# Reading the Metal-Binding Face of CopZ

Let's start with a cysteine. It sits on an exposed loop, one of a pair that lets this small protein carry copper, and any binder aimed at this face has to settle beside it. The target is the copper chaperone CopZ from an unclassified *Micromonospora*, and the binder is an 80-residue, three-helix minibinder.

Target sequence: MELSYQVRGMNCDHCVQAVTKTVSALPTVGSVRVDLPTGTISVTSAAAVPLDDLRAAVDDAGFELIGAAT

Parent sequence at the outset: NNNPIDPKDEKKVDKIVEKLKKAAAEEVEKMSPDESEAWRAIRRSFDNLGMEVAKEFGEQYVDAVYDGFEEIRLLRKAKQ

The cysteines are C12 and C15 of the target. Around them lie H14, the basic K21, an acidic group made of D59, D60 and E64, and a small, mostly nonpolar stretch, A61, G62 and F63. The binder faced this surface with helices 2 and 3. Every structure here, and every gain, loss or null result, was computed, not measured.

## The D59 corner and the A61–F63 loop

The first design carried one mutation, R to H at position 76, on binder helix 3. It was predicted to diminish binding. R76 had formed a salt bridge with target D59, and H76 made no lasting contact. Histidine is often uncharged near neutral pH, so a weaker attraction to the acidic residue is a likely reason. R76 stayed.

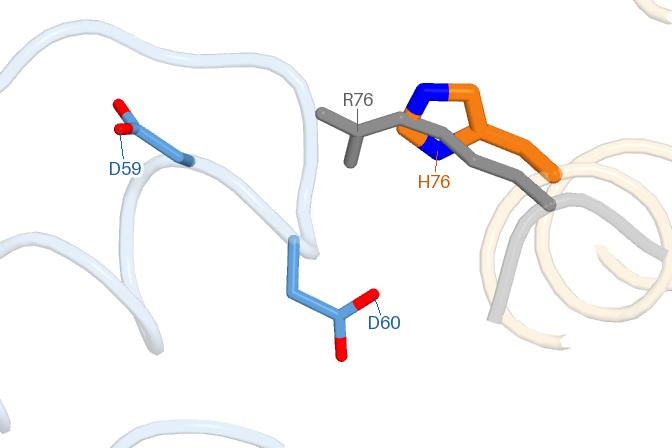
R to H at position 76, with the old side chain in gray, the new one in orange, and target residues D59 and D60 in blue. These views use one predicted model apiece and draw its polar contacts as dashes; the text goes by what most predictions agree on, which may be fewer bonds.

The next design paired W to H at position 39 with R to L at position 43, both on helix 2. Together they were computed to be strongly unfavorable. In the parent sequence, W39 hydrogen-bonded to the backbone of D59 and packed against D59 and G62, while R43 hydrogen-bonded to the backbone of A61 and packed against G62 and F63. The model could not place this variant reliably, so the loss can't be divided between the two.

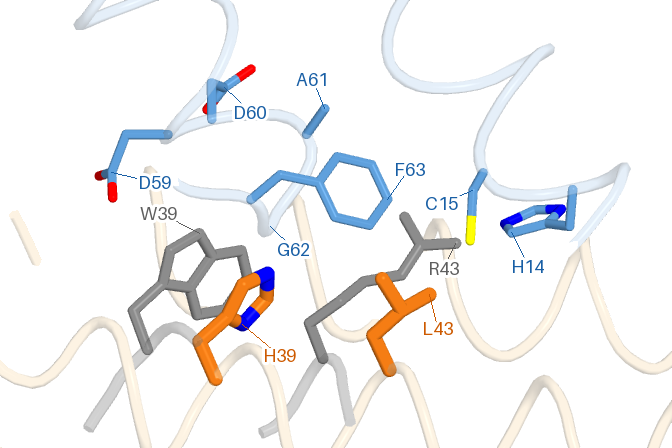
W to H at position 39 and R to L at position 43, near target residues H14, C15, D59, D60, A61, G62 and F63.

Position 43 then changed alone, R to K. Even this conservative swap was predicted to diminish binding greatly. K43 still packed against G62 and F63, but the hydrogen bond to the backbone of A61 was gone. That missing bond may explain part of the loss. The parent sequence kept R43.

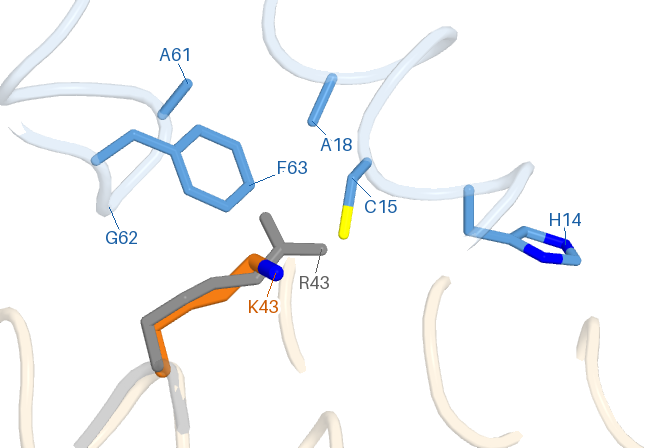
R to K at position 43, near target residues H14, C15, A18, A61, G62 and F63.

One helical turn earlier came S to H at position 36. This mutation was computed to be favorable, and H36 was carried forward. Both serine and histidine hydrogen-bonded to D59, so the listed contact did not change and doesn't explain the gain. Histidine's larger ring may have helped, but that is only a guess.

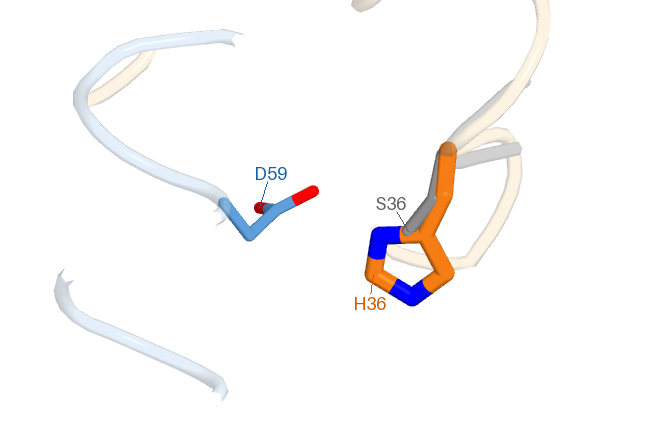
S to H at position 36, beside target residue D59.

## The cysteine loop and the E64 side

Farther along helix 2, D to G at position 47 was combined with F to L at position 69 on helix 3. The pair was computed to be unfavorable. D47 had only grazed G9, N11, C12, C15 and F63, and F69 had lightly touched A61. Both replacements lost even those weak contacts. Shrinking two side chains at once may have thinned the interface, though neither mutation can be blamed by itself.

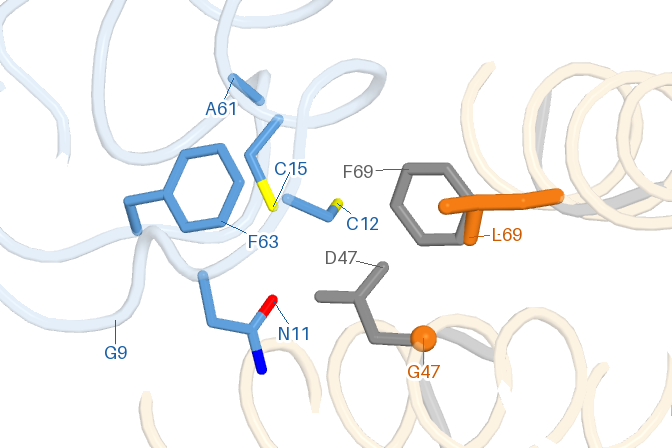
D to G at position 47 and F to L at position 69, near target residues G9, N11, C12, C15, A61 and F63.

Next came R to T at position 40 together with E to T at position 70. This design was predicted to diminish binding severely. In the parent sequence, R40 formed a salt bridge with D59 and packed against F63 and E64, while E70 formed one with K21. Threonine carries no charge, so neither salt bridge could survive, which is a plausible cause. The predicted pose was too uncertain to show more.

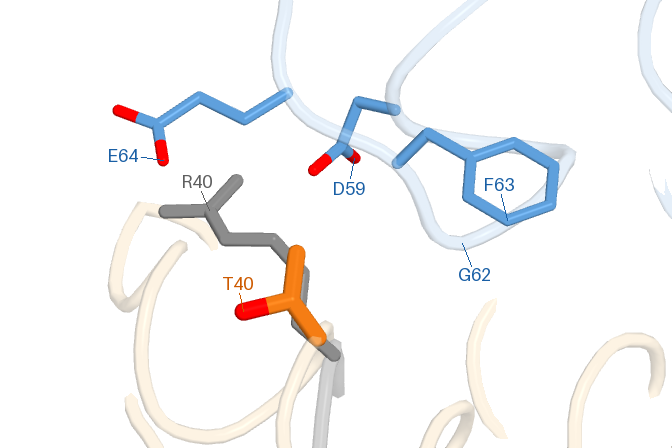
R to T at position 40, near target residues D59, G62, F63 and E64.

Position 40 changed again, now R to S, alongside R to W at position 76. The pair was computed to be strongly unfavorable. Each arginine had been paired with D59, and neither replacement is charged, so lost attraction is again a reasonable inference. With no dependable pose, the two effects could not be separated.

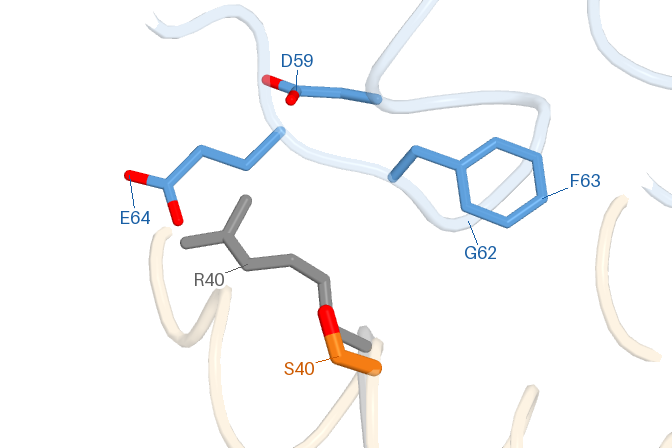
R to S at position 40, near target residues D59, G62, F63 and E64.

Would a long, greasy side chain do at position 40? R to M was tried there alone, and it was predicted to diminish binding. M40 kept the packing against F63 and E64 and even added R8 of the target, but the salt bridge with D59 disappeared. The extra packing apparently did not make up for the missing charge.

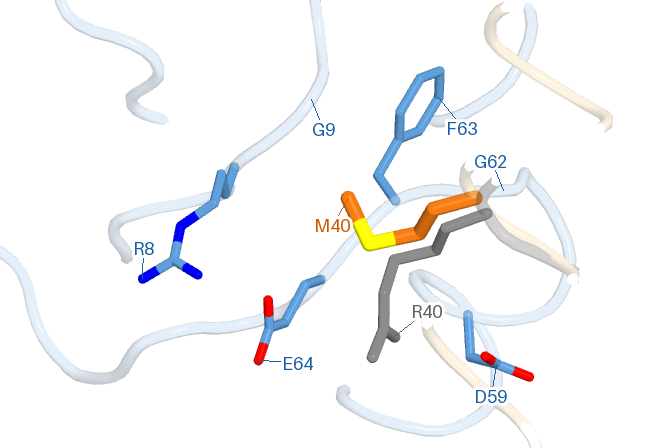
R to M at position 40, near target residues R8, G9, D59, G62, F63 and E64.

Back at the cysteine loop, D to E at position 47 was computed to be neutral. The longer acid grazed the same five residues, G9, N11, C12, C15 and F63, and kept the same charge, so little change is unsurprising. The parent sequence retained D47.

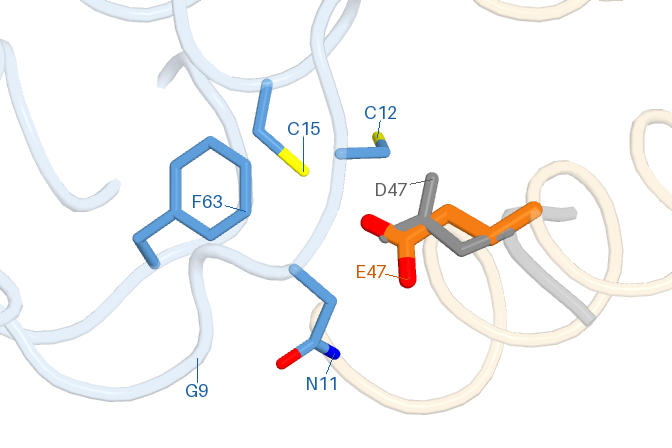
D to E at position 47, near target residues G9, N11, C12, C15 and F63.

A much bulkier choice followed, D to W at position 47, joined by R to N at position 76. Binding was predicted to fall sharply. Asparagine has no charge to offer D59, and tryptophan may have been too large for its spot, but without a reliable pose both ideas remain tentative.

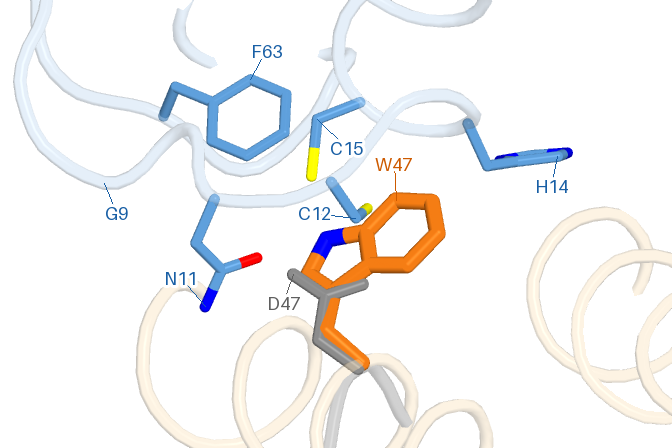
D to W at position 47, laid onto the earlier design's pose, near target residues G9, N11, C12, H14, C15 and F63.

## Helix 3 over K21 and D60

Then two charges were reversed on helix 3, E to K at position 70 and R to E at position 73. The result was computed to be strongly unfavorable. E70 had been paired with K21, whereas K70 set two positive charges near each other. R73 had formed a salt bridge with D60, and E73 held no stable contact. R76 did pick up D60, but H36 lost its hydrogen bond to D59. Mismatched charge is the simplest reading, with the blame shared.

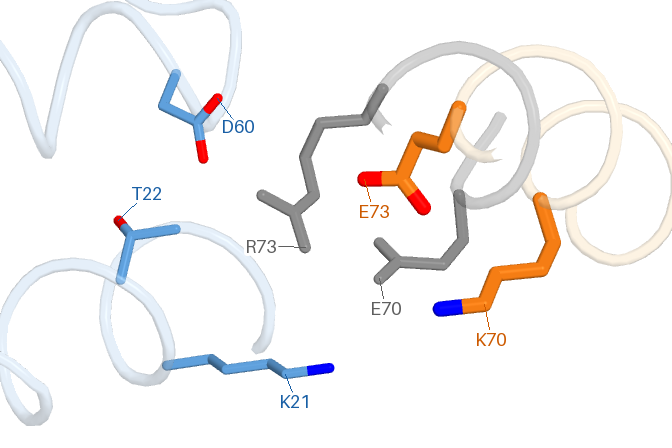
E to K at position 70 and R to E at position 73, near target residues K21, T22 and D60.

A design with R to E at position 43 and M to Q at position 51 was also predicted to diminish binding by a wide margin. R43 had been hydrogen-bonded to the backbone of A61 and packed on G62 and F63, while M51 had only brushed N11. A negative charge placed close to the acidic group could be harmful, but the pose was unreliable and the mutations came together.

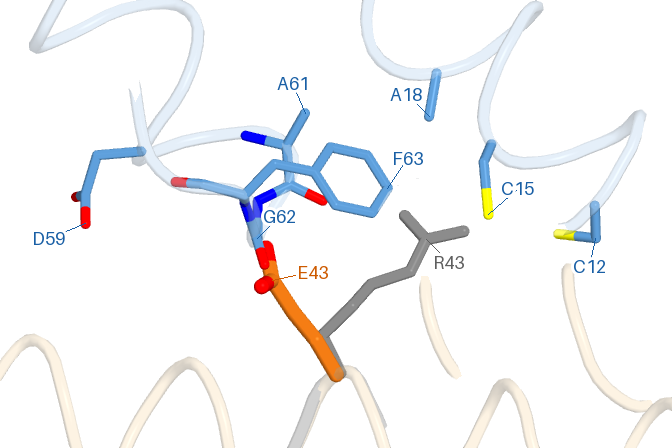
R to E at position 43, laid onto the earlier design's pose, near target residues C12, C15, A18, D59, A61, G62 and F63.

E to I at position 70 gave that site a test of its own. It was computed to be strongly unfavorable. The salt bridge with K21 vanished, and so did the one between R73 and D60. There were new contacts: V62 packed against H14, Y66 against A18, and F69 against A61. They evidently did not compensate, which suggests that the acid facing K21 mattered.

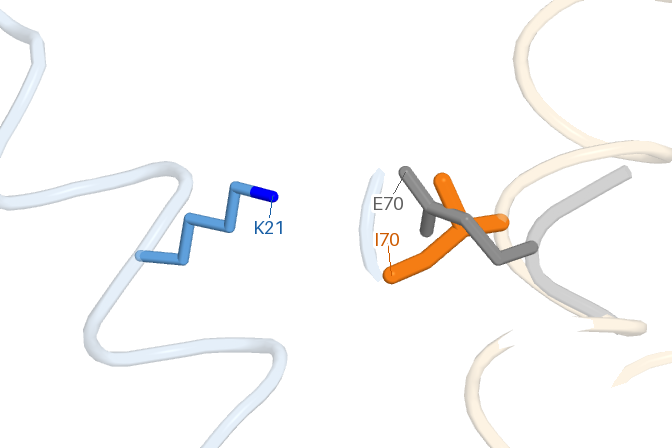
E to I at position 70, beside target residue K21.

## The A61–G62 surface

At position 69, F to W was predicted to boost binding, and W69 joined H36 in the parent sequence. F69 had barely reached A61, while W69 packed against both A61 and G62. W39 gave up its packing on G62 in the exchange. The broader aromatic surface is the likely source of the gain.

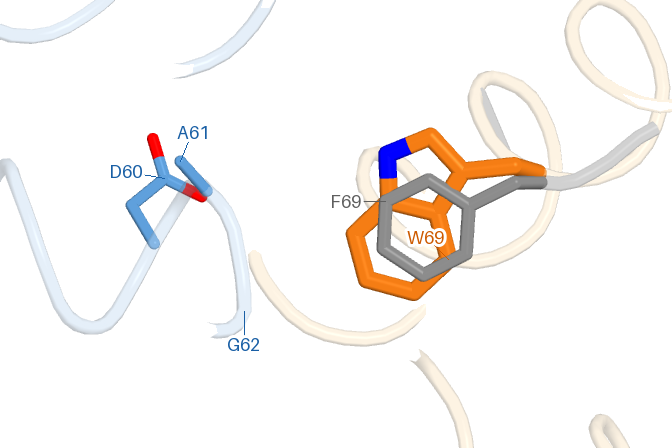
F to W at position 69, near target residues D60, A61 and G62.

The same position was then changed from W to Y, together with D to S at position 63. This combination was computed to be strongly unfavorable. Tyrosine is smaller than tryptophan, and D63 had been hydrogen-bonded to H14, so either change could have cost something. The variant had no trustworthy pose to decide between them.

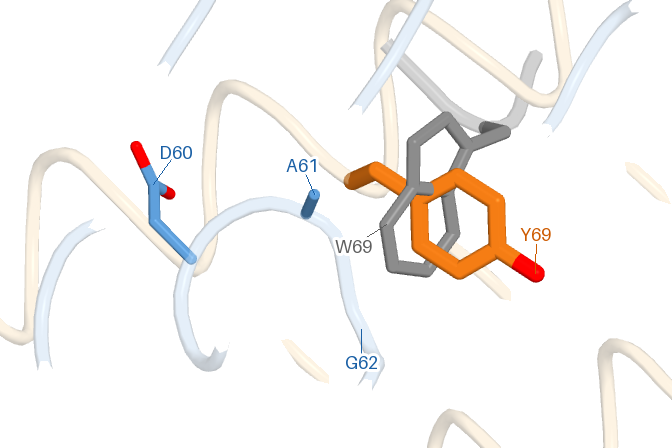
W to Y at position 69, laid onto the earlier design's pose, near target residues D60, A61 and G62.

## Helix 1 and the rim of the cysteine loop

Helix 1 lies away from the target. There, K to A at position 15 was computed to be neutral, and it was not kept. Neither side chain touched CopZ, which fits the result. The R40 salt bridge with D59 did disappear in this model, with no clear predicted penalty.

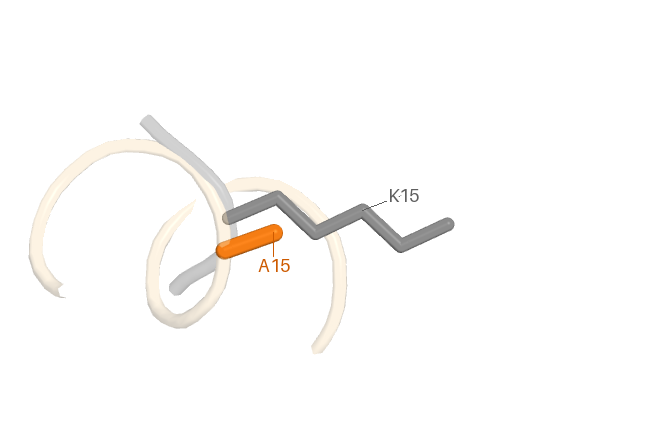
K to A at position 15, with no target residue close enough to be drawn.

Another helix 1 mutation, D to K at position 9, was paired with D to E at position 47. Together they were predicted to boost binding, and both entered the parent sequence. K9 made no contact with the target, while E47 now packed against C12. Yet R40 lost its salt bridge with D59, R43 its hydrogen bond to A61, and D63 its hydrogen bond to H14. The contacts therefore don't explain the gain, and neither mutation can claim it.

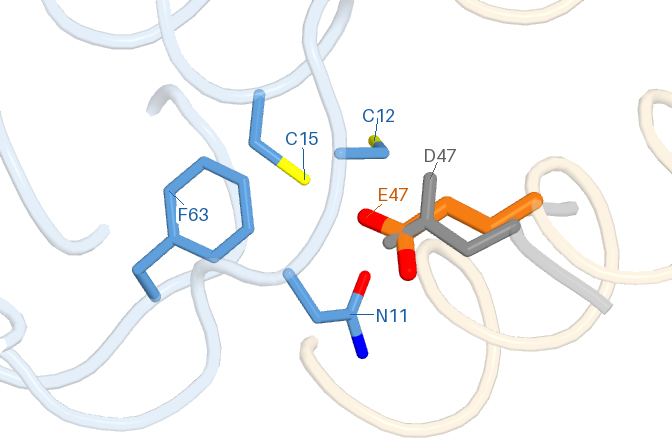
D to E at position 47, near target residues N11, C12, C15 and F63.

## The arginines beside E64 and D60

Two arginines were next changed to lysine, at positions 40 and 73. The design was computed to be strongly unfavorable. R40 now formed its salt bridge with E64 and packed on G62, F63 and E64, while R73 was paired with D60. Lysine keeps the positive charge, so charge alone may not be enough here. No reliable pose showed which site suffered.

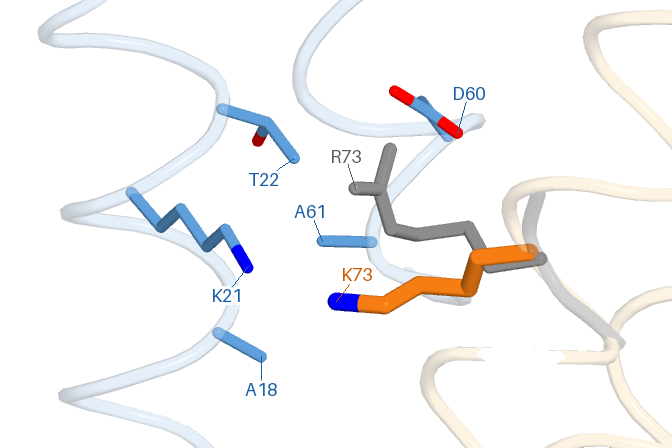
R to K at position 73, laid onto the earlier design's pose, near target residues A18, K21, T22, D60 and A61.

Finally, R to Y at position 40 was predicted to diminish binding. On paper Y40 looked generous: it hydrogen-bonded to D59 and packed against D59, G62, F63 and E64, and W39 regained G62. What it lacked was the salt bridge with E64, and that loss may have outweighed the additions.

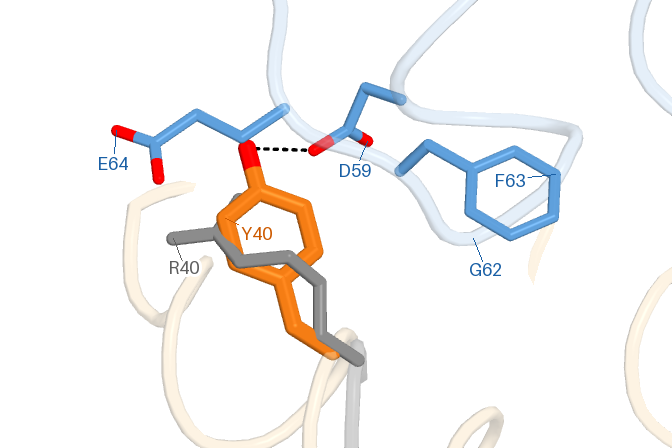
R to Y at position 40, near target residues D59, G62, F63 and E64.

That left the design with K9, H36, E47 and W69 as the overall best, computed to be far more favorable than the starting one.

Final sequence: NNNPIDPKKEKKVDKIVEKLKKAAAEEVEKMSPDEHEAWRAIRRSFENLGMEVAKEFGEQYVDAVYDGWEEIRLLRKAKQ

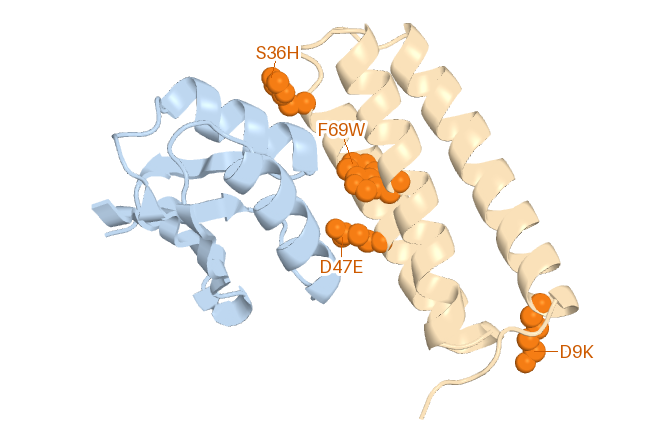
The whole final complex, with the target in pale blue, the binder in pale orange, and the side chains that differ from the start as orange spheres.

## What this face of CopZ asks for

The predictions favor a binder that answers the target's charges. Opposite D59, D60 and E64, they favor arginine at positions 40 and 76. Methionine and tyrosine at 40, and histidine at 76, each lowered predicted binding on their own. Arginine at 73 also looks well placed against D60, though it was only ever changed alongside another residue. Opposite K21, the predictions favor glutamate at 70, since isoleucine alone was strongly unfavorable there.

Over A61, G62 and F63, they favor arginine at 43 and a broad tryptophan at 69. Lysine at 43 was costly by itself, yet the best design lacks R43's hydrogen bond to A61, so that bond cannot be the whole story. W39 packs on D59 and hydrogen-bonds to its backbone, but its one replacement came with another mutation, so its importance is less certain. At 36, histidine is favored over serine, for reasons the contacts don't reveal.

Near C12, a modest acid at 47 is tolerated. Glutamate was neutral alone and part of a favorable pair with K9. What the predictions advise against is giving up the matched charges at 40, 70 and 76 for extra greasy contact, or assuming that lysine can stand in for arginine at 43.